The target is a PqqD family protein from Eubacteriales, possibly a single domain of it, and the starting design is a 70-residue minibinder. All structures and binding effects described here are computed rather than measured, and they may be mistaken.

Target sequence: MKLSPNFLIHVQDDEHLLIPVSDAKFSGVVRGNKTFGAIISCLKDETTEEGIVESLKAQFEGADEEVIKADVAKALSELRKIEAITD

Starting design: QKYEERRKRREEKGEPKQLNSSKEPDKEFREIFKKILAPKEAGDLEAYEKYIKELLELADEHGMVYYIPL

Predicted structure:
Amino acid sequence: MKLSPNFLIHVQDDEHLLIPVSDAKFSGVVRGNKTFGAIISCLKDETTEEGIVESLKAQFEGADEEVIKADVAKALSELRKIEAITD
Amino acid sequence: QKYEERRKRREEKGEPKQLNSSKEPDKEFREIFKKILAPKEAGDLEAYEKYIKELLELADEHGMVYYIPL
Repeated sequence: MKLSPNFLIHVQDDEHLLIPVSDAKFSGVVRGNKTFGAIISCLKDETTEEGIVESLKAQFEGADEEVIKADVAKALSELRKIEAITD
Repeated sequence: QKYEERRKRREEKGEPKQLNSSKEPDKEFREIFKKILAPKEAGDLEAYEKYIKELLELADEHGMVYYIPL
């Protein structure tokens, strides 16, 4: 899976944004924190849900793995609703 | 800053506006979408950031800013 080319990642201040472009059907802007930003950064290249979890574990030292897994699953589910992920 | 501590503070502040997949594309948003790609691809960062600001202001005015609750 990877981020759809119909979305741009933009970082402003402490916020990570997904901005629809070109042929995106979603009409709106998605905001997120550092956790969201870490997840979408992993999606810049082909990856897996497990690969994203491992990346977050490395970035957020001491974090509970089950909490990370839940956040990743939630983020991916929401991103698929707006067609932000391509397989 | 601890991952769970940051997440916990977010939950205590309440939930932000969640993603809504049923919204139709807005004509005004579509015009700005077209304006963002050209300067980004051309490396015109000043124009790119200007259009990003315009898009965010428009989205905020129309309640079209969404937050994934993580």

The binder's short strand pairs with the target's backbone at Val29 and Arg31, and its C-terminal Leu70 nestles against target Thr35, Phe36 and Ala75. Binder helices 2 and 3 cover target Leu8, His10, Leu17, Pro20 and Val21, while helix 1 reaches toward target Asp71. Each mutant is built on and compared with the template, the best design so far. Mutations always refer to the binder.

We begin with F29I/Y48L. Phe29, in helix 2, grazes target Ser27 and Gly28, and Tyr48, in helix 3, packs against and hydrogen-bonds to target His10. This variant is predicted to bind about as strongly as the template. Ile29 still grazes Ser27, and Leu48 keeps the packing without the hydrogen bond, suggesting that the bond is dispensable in this pose.

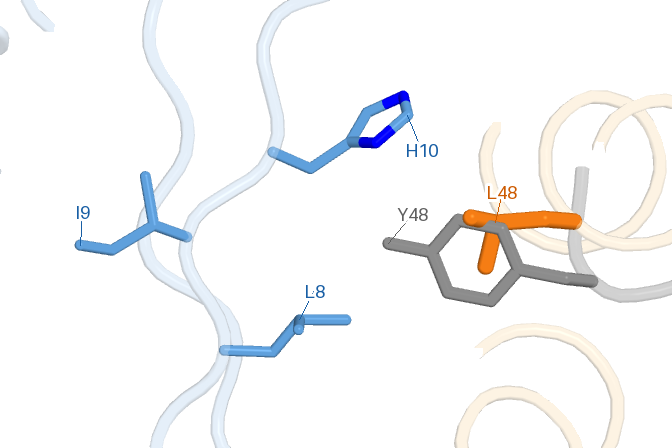
Y48L beside target Leu8, Ile9 and His10, with the old side chain in gray, the new one in orange and the target's residues in blue. Only one of the repeated predictions is pictured each time, with dashes for its possible hydrogen bonds; the text counts only contacts that most of the models share.

In R10N/D26A, helix 1's Arg10 only brushes target Asn33, while helix 2's Asp26 makes a backbone hydrogen bond to target Ser27. The prediction is that the variant binds about the same. Asn10 also brushes Asn33 and Ala26 has no steady contact, so neither original contact appears essential.

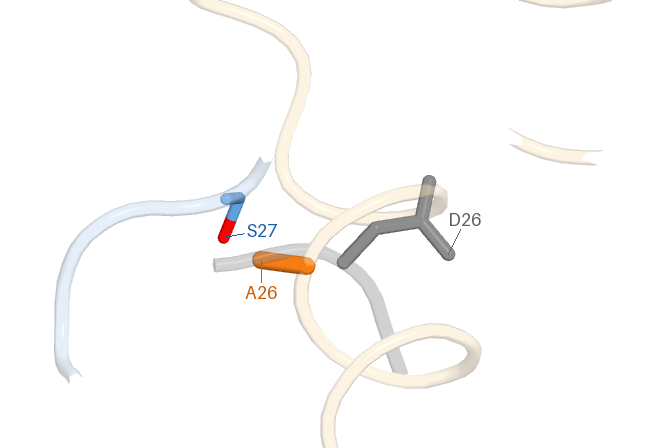
D26A beside target Ser27.

Y66R/I68P alters the strand, where Tyr66 rests on target Phe26 and Gly28, and Ile68 on target Val30, Phe36, Glu78 and Leu79. With both installed, the design is expected to be a roughly equivalent binder. Arg66 keeps Phe26 and the backbone pairing, and Pro68 touches target Val30, Gly32 and Phe36. The preserved pairing may explain the tolerance.

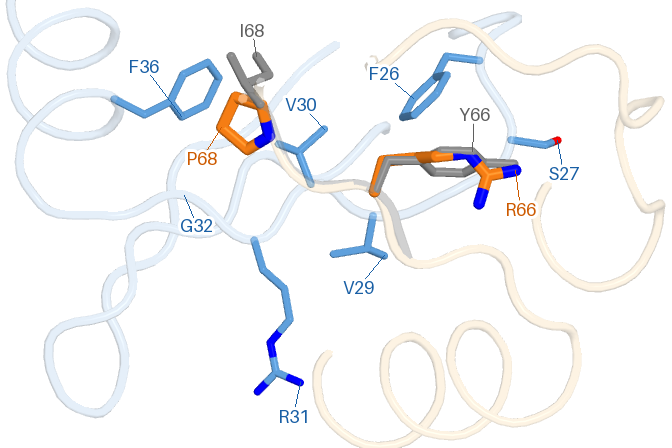
Y66R/I68P among target Phe26, Val29, Val30, Arg31 and Phe36.

F29M/L70Y replaces the lightly engaged Phe29 and the terminal Leu70, which contacts target Thr35, Phe36, Asp71, Lys74 and Ala75. In the model, the pair seems to leave complex formation essentially unaffected. Met29 skims target Ser27. Tyr70 gives up Thr35 and Lys74 but retains the backbone hydrogen bond to target Asn33, so the site appears to accept different shapes.

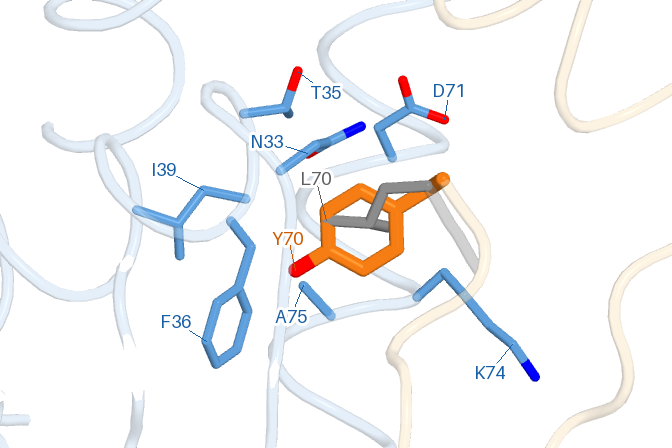
L70Y among target Asn33, Thr35, Phe36, Asp71 and Ala75.

L56V/I68Y changes Leu56, which lies in helix 3 against target Leu17 and Val29, and Ile68, beside target Val30 and Phe36. The computed interaction is neither clearly stronger nor weaker. The shorter Val56 loses Leu17, while Tyr68 packs on target Phe36, Ala75 and Glu78 and adds a backbone bond to target Arg31. Gains and losses may cancel.

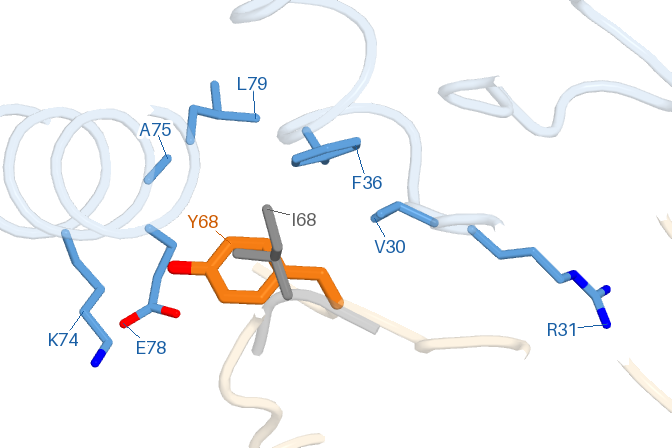
I68Y among target Arg31, Phe36, Ala75 and Glu78.

Y3F/R10Y falls in helix 1. Tyr3 hydrogen-bonds to target Asp71 and packs on target Thr35, Phe60, Ala63 and Ile68, and Arg10 is marginal. The variant's predicted grip is about what it was. Phe3, lacking the hydroxyl, now lies against target Arg31, and Tyr10 has no steady partner. Such an easy relocation suggests that this helix is loosely placed.

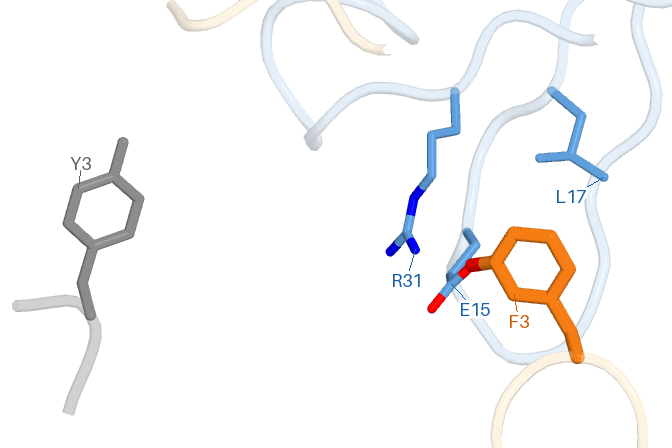
Y3F with target Glu15, Leu17 and Arg31, the old binder laid onto the new pose.

P25S/Y66F replaces helix 2's Pro25, which touches target Lys25, and removes the hydroxyl from Tyr66, next to target Phe26 and Gly28. This mutant is expected to bind about as strongly as the template. Ser25 loses its contact, while Phe66 reproduces those of tyrosine, so the hydroxyl appears to add little.

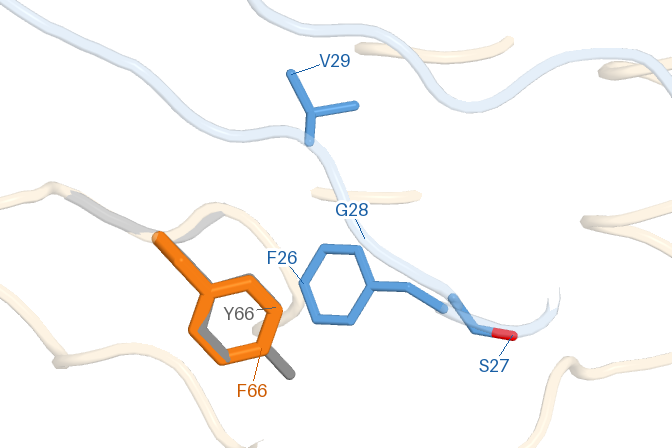
Y66F beside target Phe26, Ser27, Gly28 and Val29.

V65L/L70P changes the strand's Val65, which leans on target Arg31, and Leu70, seated by target Thr35 and Phe36. Here the predicted binding is about the same. Leu65 additionally reaches target Val29, while Pro70 packs only on target Thr35 and Asp71. The backbone bond to target Asn33 again survives and may matter more than the side chain.

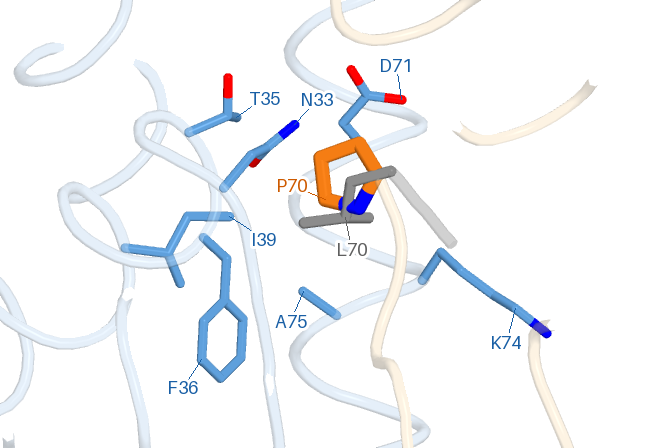
L70P among target Asn33, Thr35, Phe36 and Asp71.

In E4D/F29N, Glu4 of helix 1 starts out hydrogen-bonded to the backbone of target Asp64, and Phe29 skims target Ser27 and Gly28. The modelled result is a comparable binder. Neither new residue holds a steady contact, but binder Phe33 trades target Val21 for Ser27 and Gly28, perhaps filling in for the missing ring.

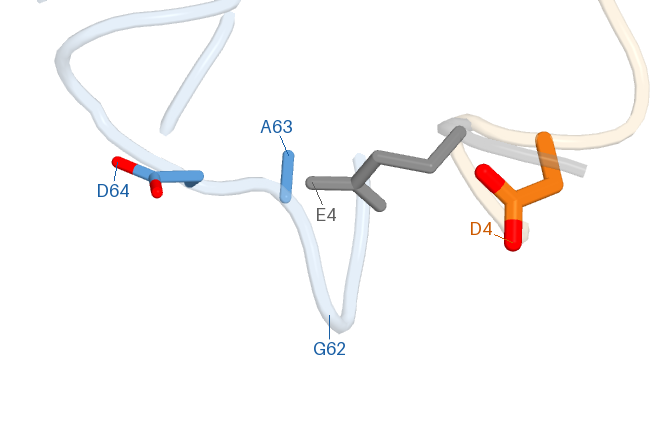
E4D near target Gly62, Ala63 and Asp64.

Y3I/R6D removes Tyr3, with its packing and its bond to target Asp71, and helix 1's Arg6, which grazes target Lys34, Thr35 and Phe60. Predicted complex formation is largely unaffected. Neither replacement touches the target steadily, further evidence that helix 1 contributes little.

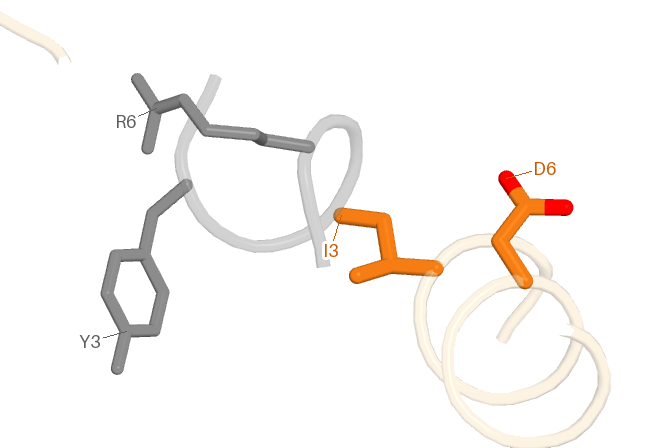
Y3I/R6D with the old binder laid onto the new pose and no target residue close enough to be drawn.

F29L/I68Q changes Phe29, at the edge of target Ser27, and Ile68, against target Val30, Phe36, Glu78 and Leu79. The interaction is computed to be of similar strength. Leu29 makes no steady contact. Gln68 keeps Phe36 and Glu78 and bonds through its backbone to target Arg31, so this partly polar site seems not to require a hydrophobic residue.

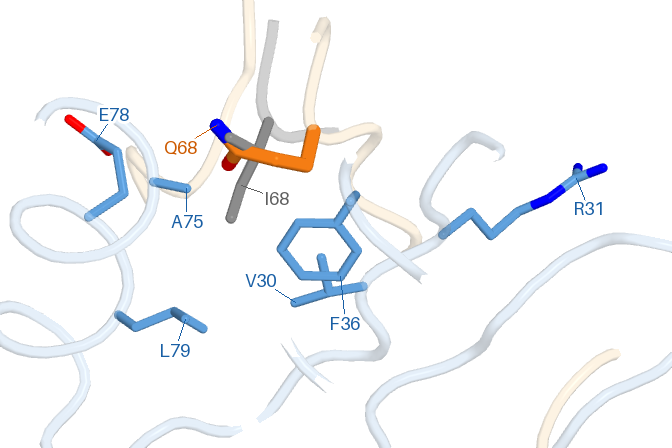
I68Q among target Arg31, Phe36 and Glu78.

K40Y/Y66R replaces helix 2's Lys40, which lies on target Leu8, and Tyr66, on target Phe26 and Gly28. The variant's predicted grip is far tighter than before, and it becomes the template. Tyr40 stays on Leu8, while Arg66 keeps Phe26 and the backbone pairing and forms a salt bridge with target Glu78. The pose shifts: binder Phe29 now packs on target Pro20 and Val29, and binder Arg30 bonds to the backbone of target Lys25.

An aromatic ring plausibly suits Leu8 better than a charged lysine does, and arginine complements the glutamate. However, Y66R brought no gain alongside I68P, and K40Y is not tested alone, so neither can take sole credit.

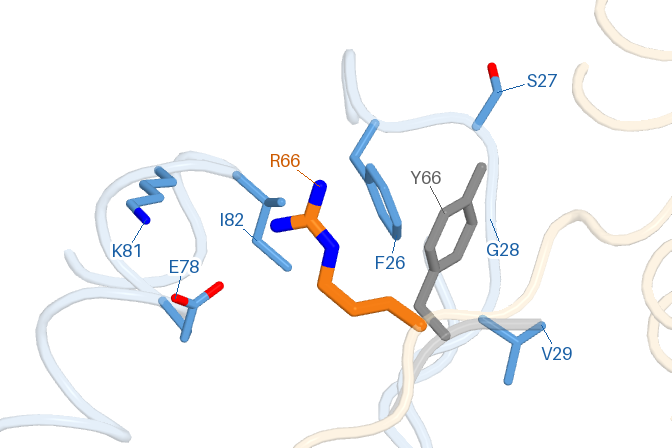
Y66R among target Phe26, Gly28, Val29 and Glu78.

On this template, E4D/I52L changes Glu4, now without a steady contact, and helix 3's Ile52, which packs on target His10 and Ile19. The mutant is predicted to bind less strongly and is set aside. Asp4 touches nothing steadily and Leu52 keeps the same partners, so the contacts do not explain the loss.

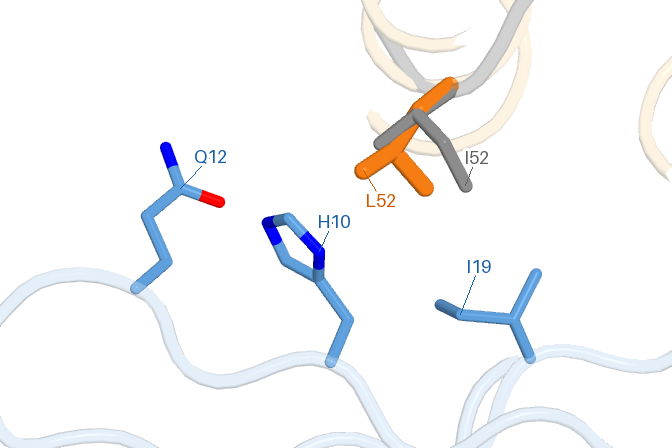
I52L beside target His10, Gln12 and Ile19.

F33L/L37I alters helix 2, where Phe33 covers target Pro20, Val21 and Ala24, and Leu37 meets target Leu8. The prediction is much worse binding, so the template stays. Leu33 retains only Pro20, Ile37 merely grazes target Ser22, and binder Ile36 loses Val21. The smaller and differently branched side chains likely leave this hydrophobic patch poorly covered, though their shares cannot be separated.

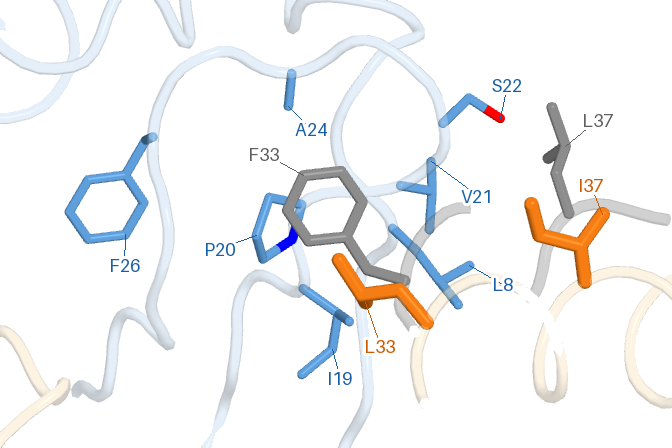
F33L/L37I among target Leu8, Pro20, Val21, Ser22 and Ala24.

Y48G/M64V removes the ring that engages target His10 and shortens Met64, which lies on target Ser27 just before the binder's strand. With these installed, the design is expected to be a far inferior binder, and it is not kept. Gly48 has no steady contact, and Val64 moves to target Gly28 while still pairing with target Val29. The pose shifts, and binder Phe29 loses target Pro20. Leucine was tolerated at 48 earlier, but glycine offers no packing and may weaken the helix. Val64 may also contribute.

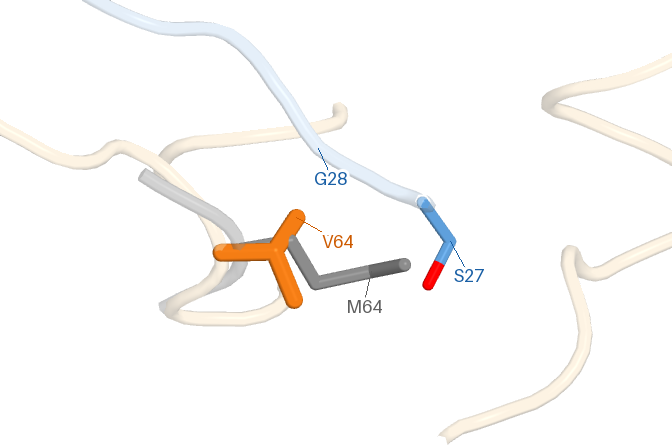
M64V beside target Ser27 and Gly28.

E49R/I52T sits in helix 3, with Glu49 barely reaching target His10 and Ile52 packed on target His10 and Ile19. In the model, the pair seems to favor complex formation, and it becomes the template. Arg49 has no steady contact and Thr52 only brushes its partners, but binder Ile36 and Leu55 now pack on Ile19. A smaller residue at 52 may let them close in, which would fit the poorer result with leucine there, although the charge reversal at 49 could also matter.

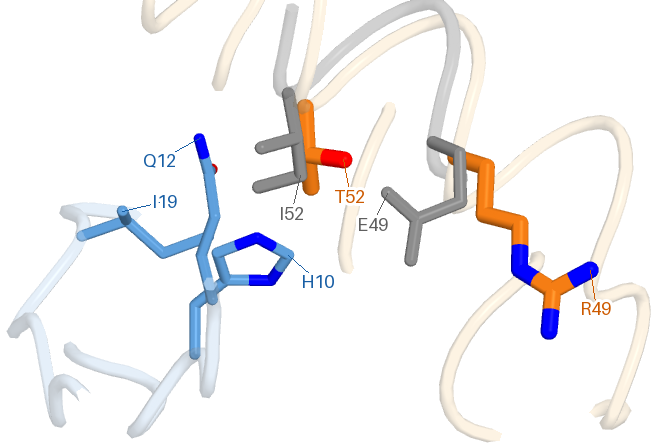
E49R/I52T near target His10, Gln12 and Ile19.

K2S/Q18Y changes Lys2 in helix 1 and Gln18 in the following loop, neither of which steadily touches the target. The predicted interaction is much weaker, and the template is retained. The new residues make no steady contacts either, so the interface offers no explanation. An effect on the binder's own fold is possible.

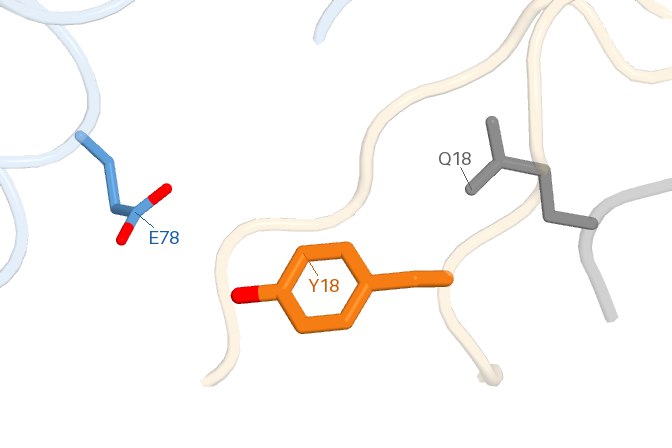
Q18Y near target Glu78, with the old binder laid onto the new pose.

Q1R/F29Y alters the free N-terminal Gln1 and Phe29, now packed on target Pro20, Ser27, Gly28 and Val29. The computed grip is far looser, and the mutant is dropped. It cannot be placed on the target with confidence, so its contacts are unknown. Position 29 accepted many residues while it was peripheral, but its now snug site may have no room for a hydroxyl. A role for Arg1 cannot be excluded.

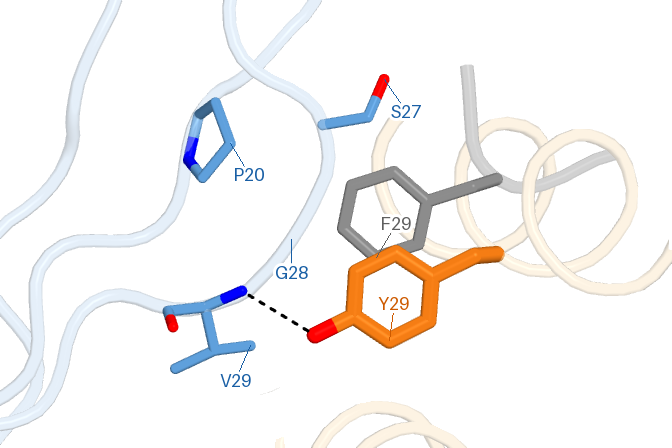
F29Y with target Pro20, Ser27, Gly28 and Val29.

R6A/R10N removes two helix 1 arginines that have no steady contacts in the template. This variant is predicted to bind about as strongly, and the template stands. Ala6 packs on target Lys34 and Phe60, Asn10 grazes target Gly32 and Asn33, and the binder's N-terminus pairs with the backbone of target Glu61. Once more, contacts from this region seem to count for little.

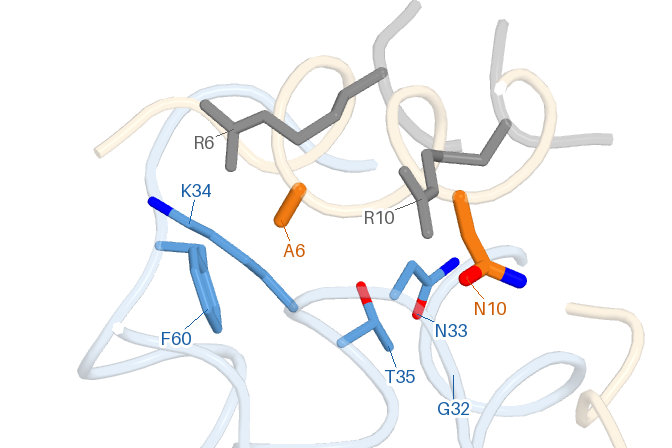
R6A/R10N near target Gly32, Asn33, Lys34 and Phe60, with the old binder laid onto the new pose.

The best design overall carries K40Y/E49R/I52T/Y66R. It is predicted to bind far better than the starting design, with a confidently modelled interface.

Final design: QKYEERRKRREEKGEPKQLNSSKEPDKEFREIFKKILAPYEAGDLEAYRKYTKELLELADEHGMVRYIPL

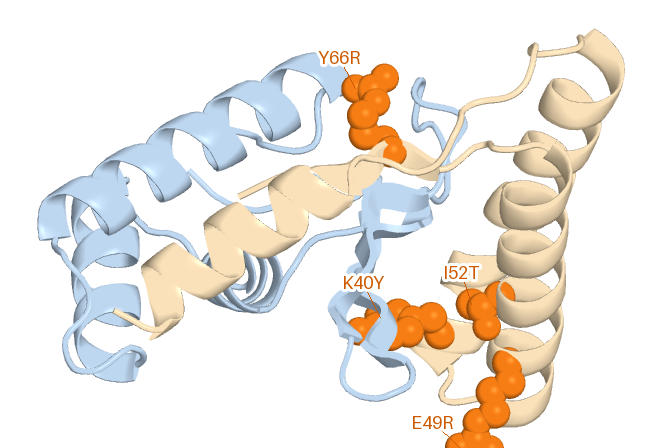
The whole final complex, with the target in pale blue, the binder in pale orange and the side chains that differ from the start as orange spheres.

For this target, the predictions favor backbone pairing supported by broad hydrophobic packing. Binder positions 64, 66 and 68 pair with target Val29 and Arg31, and the backbone at 70 bonds to target Asn33. Side chains along this stretch were fairly interchangeable in the starting pose. Arg66 lies on target Phe26, but its salt bridge to target Glu78 is not a steady feature of the final model and should not be counted on.

On helix 2, the favored binder residues are Phe29 and Phe33 over the target's Pro20 region, aliphatic Ile36 and Leu37 against target Val21, and Tyr40 on target Leu8, with Asp26 and Arg30 hydrogen-bonding to target Ser27. On helix 3, they are a substantial side chain at 48 against target His10, leucines at 55 and 56 over target Ile19, Leu17 and Val29, and the small Thr52 together with Arg49.

The predictions argue against shrinking or rebranching the residues at 33 and 37, pairing Gly48 with Val64, and using Tyr29 or Leu52 in the later pose, though each was tested only with a second mutation. New contacts from helix 1 bring no predicted gain. Even so, residues away from the interface cannot be assumed free to change, as K2S/Q18Y shows, and a position that is tolerant in one pose may become demanding in another.